The target was a Phage-Barnase-EndoU-ColicinE5/D-RelE like nuclease 2 domain-containing protein, with this sequence: MESECIARSKNQVPIRLTEERWLHIVTSHTEMNGNILELIKTIEDPETITKGVSDELRCIRFFPNTHLGPKYLMVAYKELSPNDGFIITAYKTSTIRKLIGREIIWTKQS

The starting design was a 66-residue minibinder: QISITEILRRVLDNPEKYEELLEELFEELIKEGYKRRLARLIVRNVRKYYRNGEELREFFRRIINQ

Predicted structure:
């Protein structure tokens, strides 16, 4: 099944999301159900990007008004080349502490 | 290239009935280059969890404004 670009990262890399991967995400992190648009926004307009495990990257964005209250959204992804990347996973959390324990490589200015 | 936020702004400029909002979302995604299968996934994800026009418009506004 060919991969489909759901968003472009801050580095302008097209990031793929398959239906199978989305199903895995919402099965593992049920708070992501109904929130694919927030996932897209987080990749397109992150507040912080950190390293993840190995060569993974993590986009982080705070959403002050969700139906679950204030939440940080984390999207883990890889950039395989300037023209190809893919989503690994995503979840919501109430605290940022664990997320910024990884090396911060970019932060939104302003 | 336009953001998902701008796509949603365009959708909200249109009629507010539930099915029309979802149809407009699909059409705007296609117009901006999303593949049809992916646009359908996005619309299905929204349809599954937001059941009326008021909820859907409020969700879109939350994404736009956050």
């Amino acid at each position: 099944m060919e991969s489909e670009c759901i968003a472009r990262s801050k580095n302008q890399v097209p990031i793929r999301l398959t239906e199978e991967r989305w199903l895995h995400i919402v099965t593992s992190h049920t708070e992501m159900n109904g929130n694919i648009l927030e996932l897209i926004k987080t990749i397109e307009d992150p507040e912080t990007i950190t390293k993840g495990v190995s060569d993974e990257l993590r986009c982080i964005r705070f959403f002050p008004n969700t139906h679950l209250g204030p939440k940080y959204l984390m999207v883990a992804y890889k950039e395989l080349s300037p023209n190809d990347g893919f989503i690994i996973t995503a979840y919501k959390t109430s605290t940022i502490r664990k997320l910024i324990g990884r090396e911060i490589i970019w932060t939104k200015q302003s | 290239q336009i953001s998902i936020t701008e796509i949603l702004r365009r959708v909200l400029d249109n009629p507010e009935k539930y099915e029309e909002l979802l149809e407009e979302l699909f059409e705007e995604l296609i117009k901006e280059g999303y593949k049809r299968r992916l646009a359908r996934l996005i619309v299905r994800n929204v349809r599954k969890y937001y059941r009326n026009g008021e909820e859907l418009r409020e969700f879109f506004r939350r994404i736009i404004n956050q």

The site centred on a hydrophobic patch formed by target W22, I36, L37 and I40, bordered by the charged E19, E38, K41 and E44. Binder helix 3 ran from target E4 and I6 past W22 to N33 and G34. Binder helices 1 and 4 met over target L37, and the binder's last residue reached target R61 and F63 to N65.

All structures and effects on binding described here were computed predictions, plausible estimates rather than measurements.

## Design 1: positions 34 and 59

Status of Y to H at position 34 with F to R at position 59: predicted affinity fell far below that of the starting design. Binder Y34, in a loop, had rested on target I6 and hydrogen-bonded to its backbone, whereas H34 bonded to the backbone of target C5. In helix 4, R59 traded packing against target L37 for a salt bridge to E38 and a bond to the G34 backbone. Binder I4 also lost several contacts. The new polar links may not have repaid the lost packing, but neither mutation could be blamed alone.

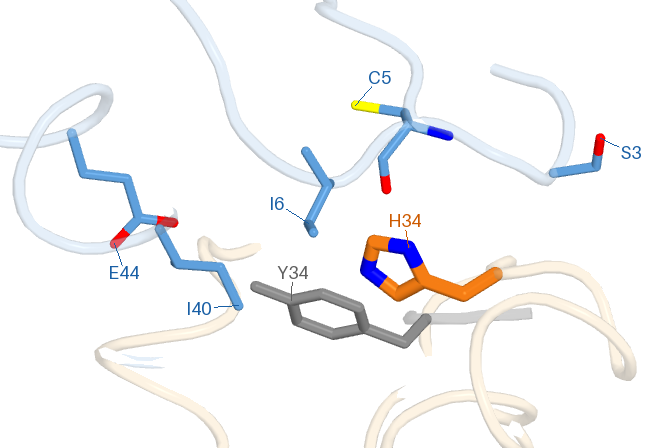
Y to H at position 34 near target C5 and I6, with the old side chain gray, the new one orange and target residues blue. In every panel, a dashed line is a polar contact in that particular model; the text counts only contacts that most of the models share.

## Design 2: positions 37 and 41

The variant with R to Q at position 37 and L to Y at position 41 was a weaker predicted binder than the starting design. Both positions lay in helix 3. Binder Q37 gave up the salt bridge to target E4. Y41 kept leucine's contacts with target E19, W22 and I36 and added a hydrogen bond to W22, but neighbouring binder I42 and N45 lost contacts. Either the missing charge or the bulkier ring could have been responsible.

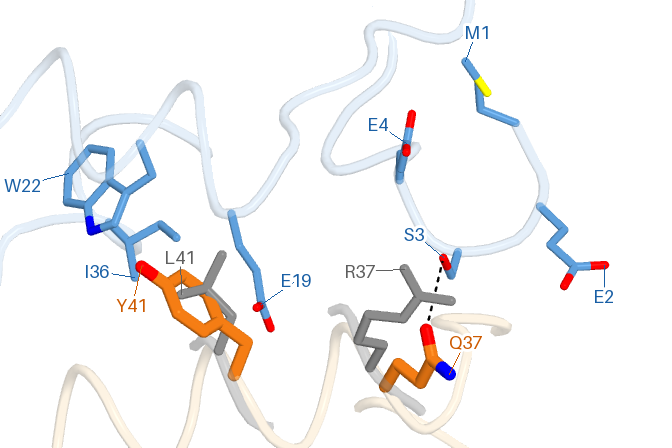
R to Q at position 37 and L to Y at position 41, with target E4, E19, W22 and I36.

## Design 3: position 66

With Q to Y at position 66 in place, the binder was predicted to underperform the starting design. The terminal tyrosine kept glutamine's contacts with target R61, F63, P64 and N65, and its backbone gained a hydrogen bond to target K41. Elsewhere, binder I42 lost touch with target I40. These small changes did not clearly explain the decline.

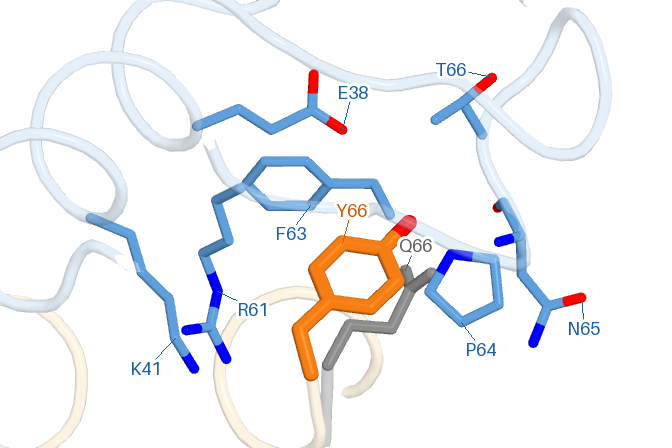
Q to Y at position 66, with target K41, R61 and F63 to N65.

## Design 4: position 41

In the variant with L to V at position 41, the modelled interaction was weakened relative to the starting design. Binder L41 had spanned target E19, W22 and I36, while the shorter valine reached only E19. Leucine's extra length probably mattered for covering the hydrophobic pair.

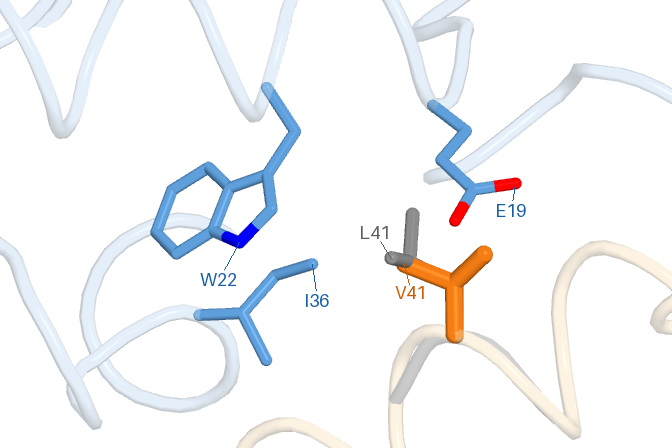
L to V at position 41, with target E19, W22 and I36.

## Design 5: position 41

In the presence of L to F at position 41, predicted binding appeared diminished against the starting design. Phenylalanine still touched target E19, W22 and I36. As with tyrosine, however, binder I42 lost target I40, and binder N45 lost its contacts with target G34 and N35. This suggested a size preference: valine fell short, rings disturbed their neighbours, and leucine fitted.

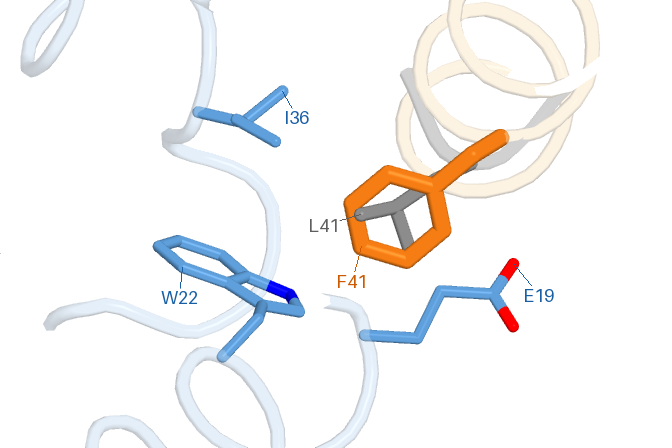
L to F at position 41, with target E19, W22 and I36.

## Design 6: positions 59 and 63

Status of F to Y at position 59 with I to V at position 63: predicted affinity improved over the starting design. Binder Y59 stayed against target L37, added packing with E38, and hydrogen-bonded to E38 and the G34 backbone. A turn along helix 4, V63 kept isoleucine's contacts with target L37, E38 and K41. The backbone of binder I64 gained a bond to target K41, while binder N45 and R62 lost bonds to the target backbone.

Tyrosine's hydroxyl plausibly suited the polar edge of the patch, although the two mutations were not tested separately. Both were carried forward in the best design so far.

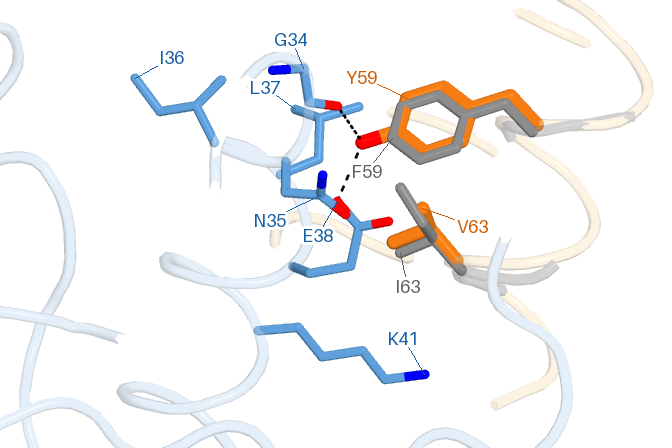
F to Y at position 59 and I to V at position 63, with target G34, L37, E38 and K41.

## Design 7: positions 46 and 62

The variant with V to N at position 46 and R to S at position 62 was a weaker predicted binder than the best design so far. Binder V46, in helix 3, had sat against target L37, whereas asparagine only grazed L37 and G34. Position 62, in helix 4, made marginal contact with target N65 both before and after. Placing a polar amide beside leucine seemed the likelier cost, though it was not isolated.

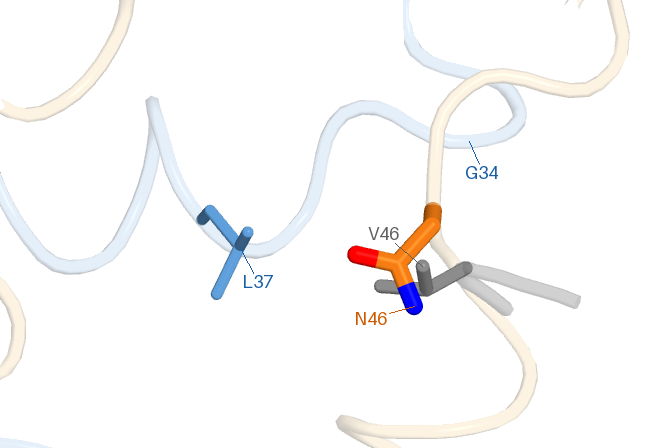
V to N at position 46, with target G34 and L37.

## Design 8: position 45

With N to F at position 45 in place, the binder was predicted to underperform the best design so far by a wide margin. Binder N45, in helix 3, had nestled against target W22 and I36 while hydrogen-bonding to the backbone of G34 and N35. The variant could not be placed reliably on the target. Phenylalanine cannot make those side-chain bonds and was probably too large for the space.

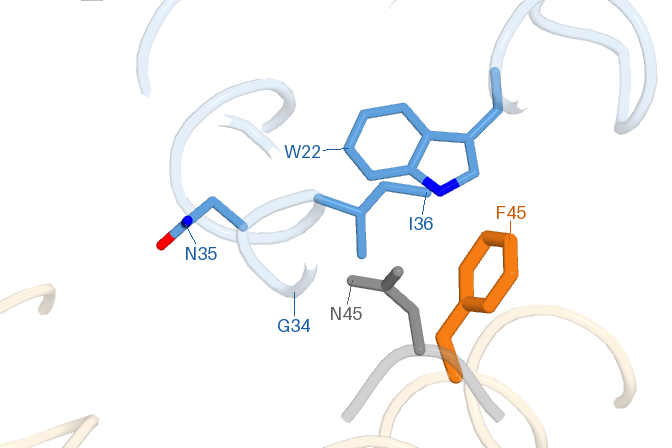
N to F at position 45, with target W22 and G34 to I36.

## Design 9: position 63

In the variant with V to E at position 63, the modelled interaction was greatly weakened relative to the best design so far. Binder E63 formed a salt bridge with target K41 but gave up valine's packing against L37 and E38. The whole binder shifted, gaining contacts near target E4 and C5 as its own I4 lost others. The charge pair apparently could not replace nonpolar cover at this spot.

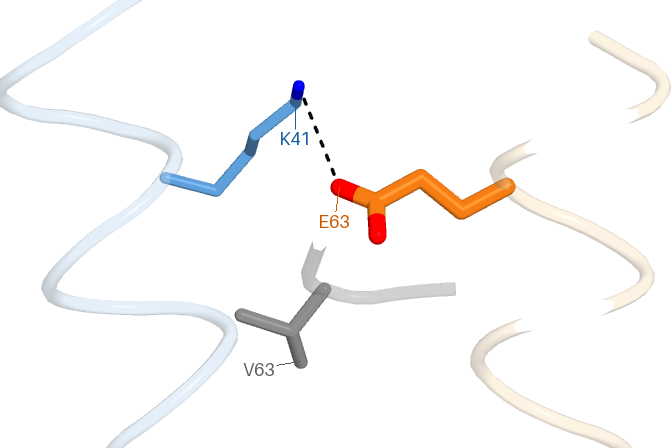
V to E at position 63 near target K41, with the old binder laid onto the new pose.

## Design 10: positions 4 and 64

In the presence of I to R at position 4 and I to E at position 64, predicted binding appeared sharply diminished against the best design so far. Binder I4, in helix 1, had lain against target L37, I40, K41 and E44, and I64, in helix 4, had bonded through its backbone to K41. No dependable pose emerged for the variant. Putting charges at two hydrophobic positions might have disrupted the interface or the binder's own fold.

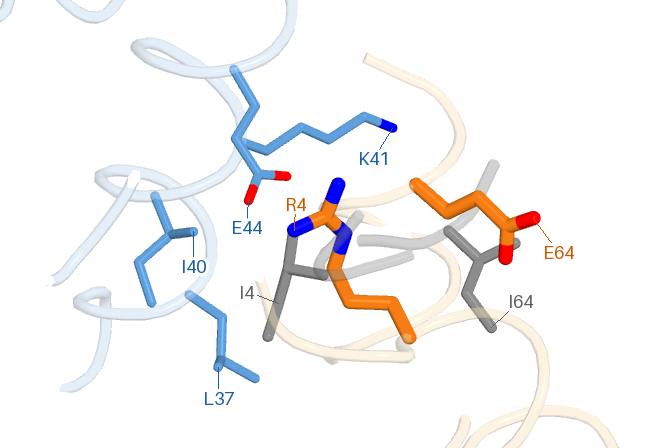
I to R at position 4 and I to E at position 64, laid onto the earlier pose, with target L37, I40, K41 and E44.

## Design 11: position 8

Status of L to F at position 8: predicted affinity dropped far below that of the best design so far. Binder L8, in helix 1, had been one of several side chains surrounding target L37. The variant's placement was too uncertain to read contacts from, but a rigid, larger ring may have overcrowded that cluster.

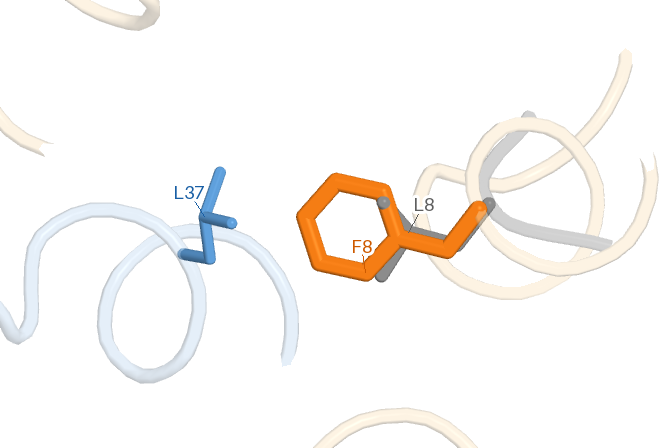
L to F at position 8, with target L37.

## Design 12: position 5

The variant with T to I at position 5 was about the same as the best design so far in predicted binding. Both side chains leaned on target K41 from helix 1, and the backbone of binder Q66 gained a bond to that lysine. Either branched residue seemed acceptable here, and the mutation was not carried forward.

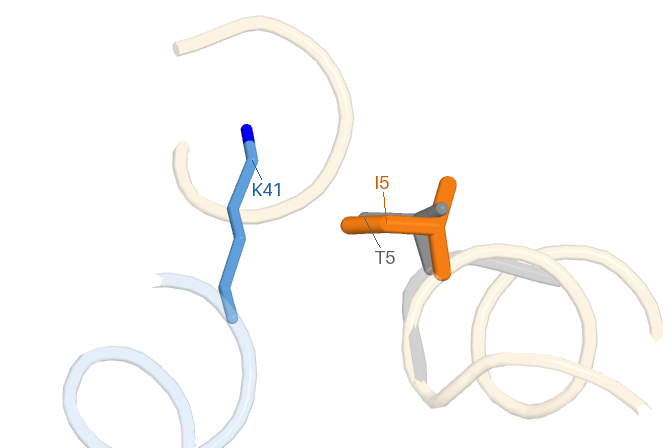
T to I at position 5, with target K41.

## Design 13: position 42

With I to A at position 42 in place, the binder was predicted to fall far short of the best design so far. Binder I42, in helix 3, had pressed against target I36, which alanine scarcely reached. Trimming the side chain to a methyl group probably left a gap in the hydrophobic centre of the interface.

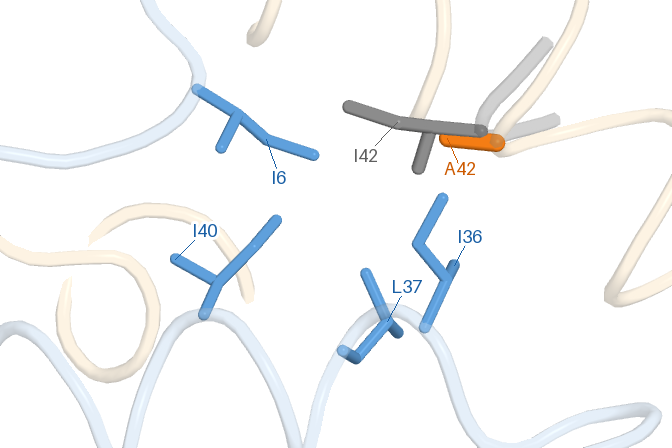
I to A at position 42, with target I6, I36, L37 and I40.

## Design 14: positions 38 and 66

In the variant with L to I at position 38 and Q to N at position 66, the modelled interaction was weakened relative to the best design so far. Binder I38, in helix 3, kept leucine's contacts with target E4 and I6. The shorter N66 lost the bonds to target R61 and N65 and merely brushed P64 and N65. Contacts also changed around binder I4, T5 and R37. A looser tail was a plausible cause, but the pairing left that unproven.

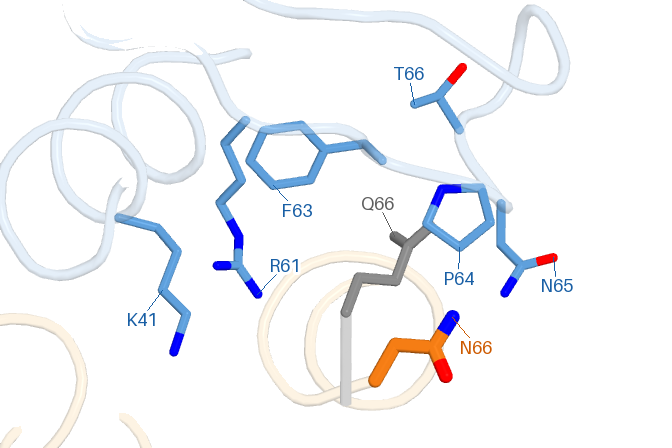
Q to N at position 66, with target R61 and F63 to N65.

## Design 15: positions 42 and 59

In the presence of I to F at position 42 and Y to V at position 59, predicted binding appeared greatly diminished against the best design so far. The variant had no trustworthy pose. Phenylalanine might have crowded target I36 where isoleucine had fitted, and valine lacked the hydroxyl with which tyrosine had bonded to target G34 and E38. Their separate costs were unknown.

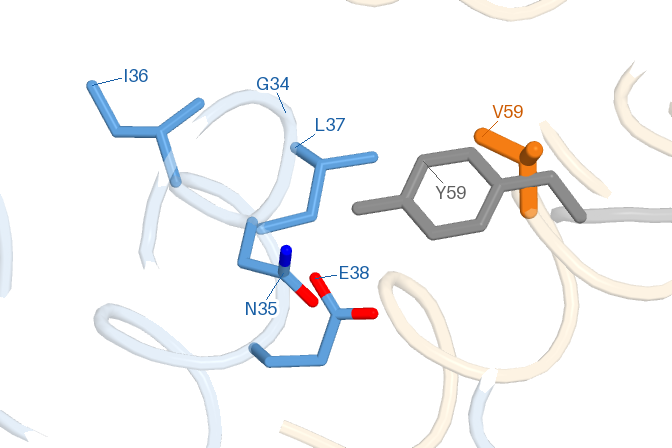
Y to V at position 59, laid onto the earlier pose, with target G34, L37 and E38.

## Design 16: position 59

Status of Y to H at position 59: predicted affinity improved over the best design so far. Binder H59 kept the hydrogen bond to target E38 but lost tyrosine's packing and its bond to G34. At the binder's N-terminus, S3 and T5 gained contacts with target E44, while I4 exchanged packing against target L37, K41 and E44 for I6.

The smaller ring may have let the binder settle differently while still holding target E38. However, I4 had moved similarly in designs 1 and 14, so the contacts did not fully explain the gain. The mutation was kept.

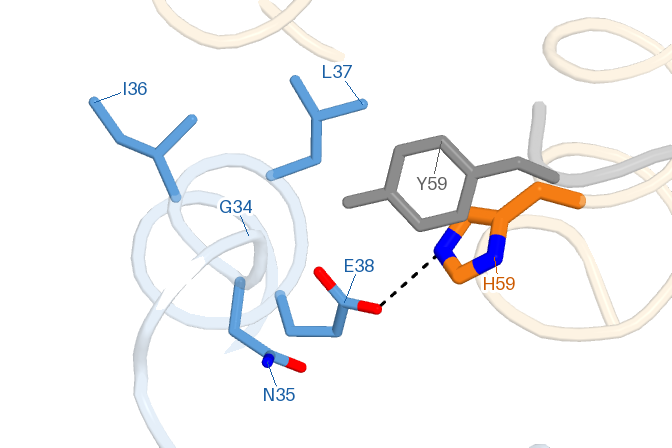
Y to H at position 59, with target G34, L37 and E38.

## The final design

Design 16 was the best overall, with far better predicted binding than the start. Its net mutations were F to H at position 59 and I to V at position 63.

Final sequence: QISITEILRRVLDNPEKYEELLEELFEELIKEGYKRRLARLIVRNVRKYYRNGEELREHFRRVINQ

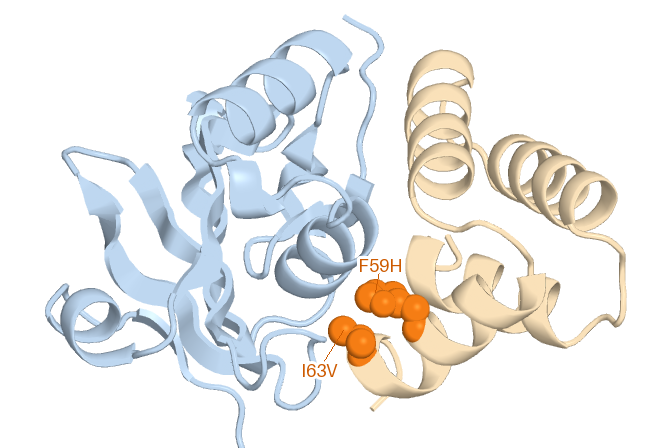
The whole final complex, with the target pale blue, the binder pale orange and the side chains that differ from the start as orange spheres.

The predictions favored closely fitted aliphatic side chains over the target's hydrophobic patch. On the binder, that meant L41 against target W22 and I36, I42 near target I36 and I40, and L8 against target L37. Valine or isoleucine suited binder position 63, beside target L37 and E38. Keeping binder I4, V46 and I64 nonpolar also looked preferable, though that evidence came only from paired mutations.

Around the patch, the predictions favored compact hydrogen-bonding groups: asparagine at binder position 45 beside target W22, and a ring at position 59 able to bond to target E38, with histidine ahead of tyrosine. Glutamine fared best of the residues tried at position 66, while position 5 accepted threonine or isoleucine. Binder R44 and Y49 held target E19 and N33 in both the first and final interfaces but were never varied.

The changes to avoid, according to the predictions, were aromatic rings at binder positions 8, 41 and 45, shorter side chains at 41 and 42, and a negative charge at 63. An added salt bridge or hydrogen bond was no assurance of better predicted binding when hydrophobic packing was lost along the way.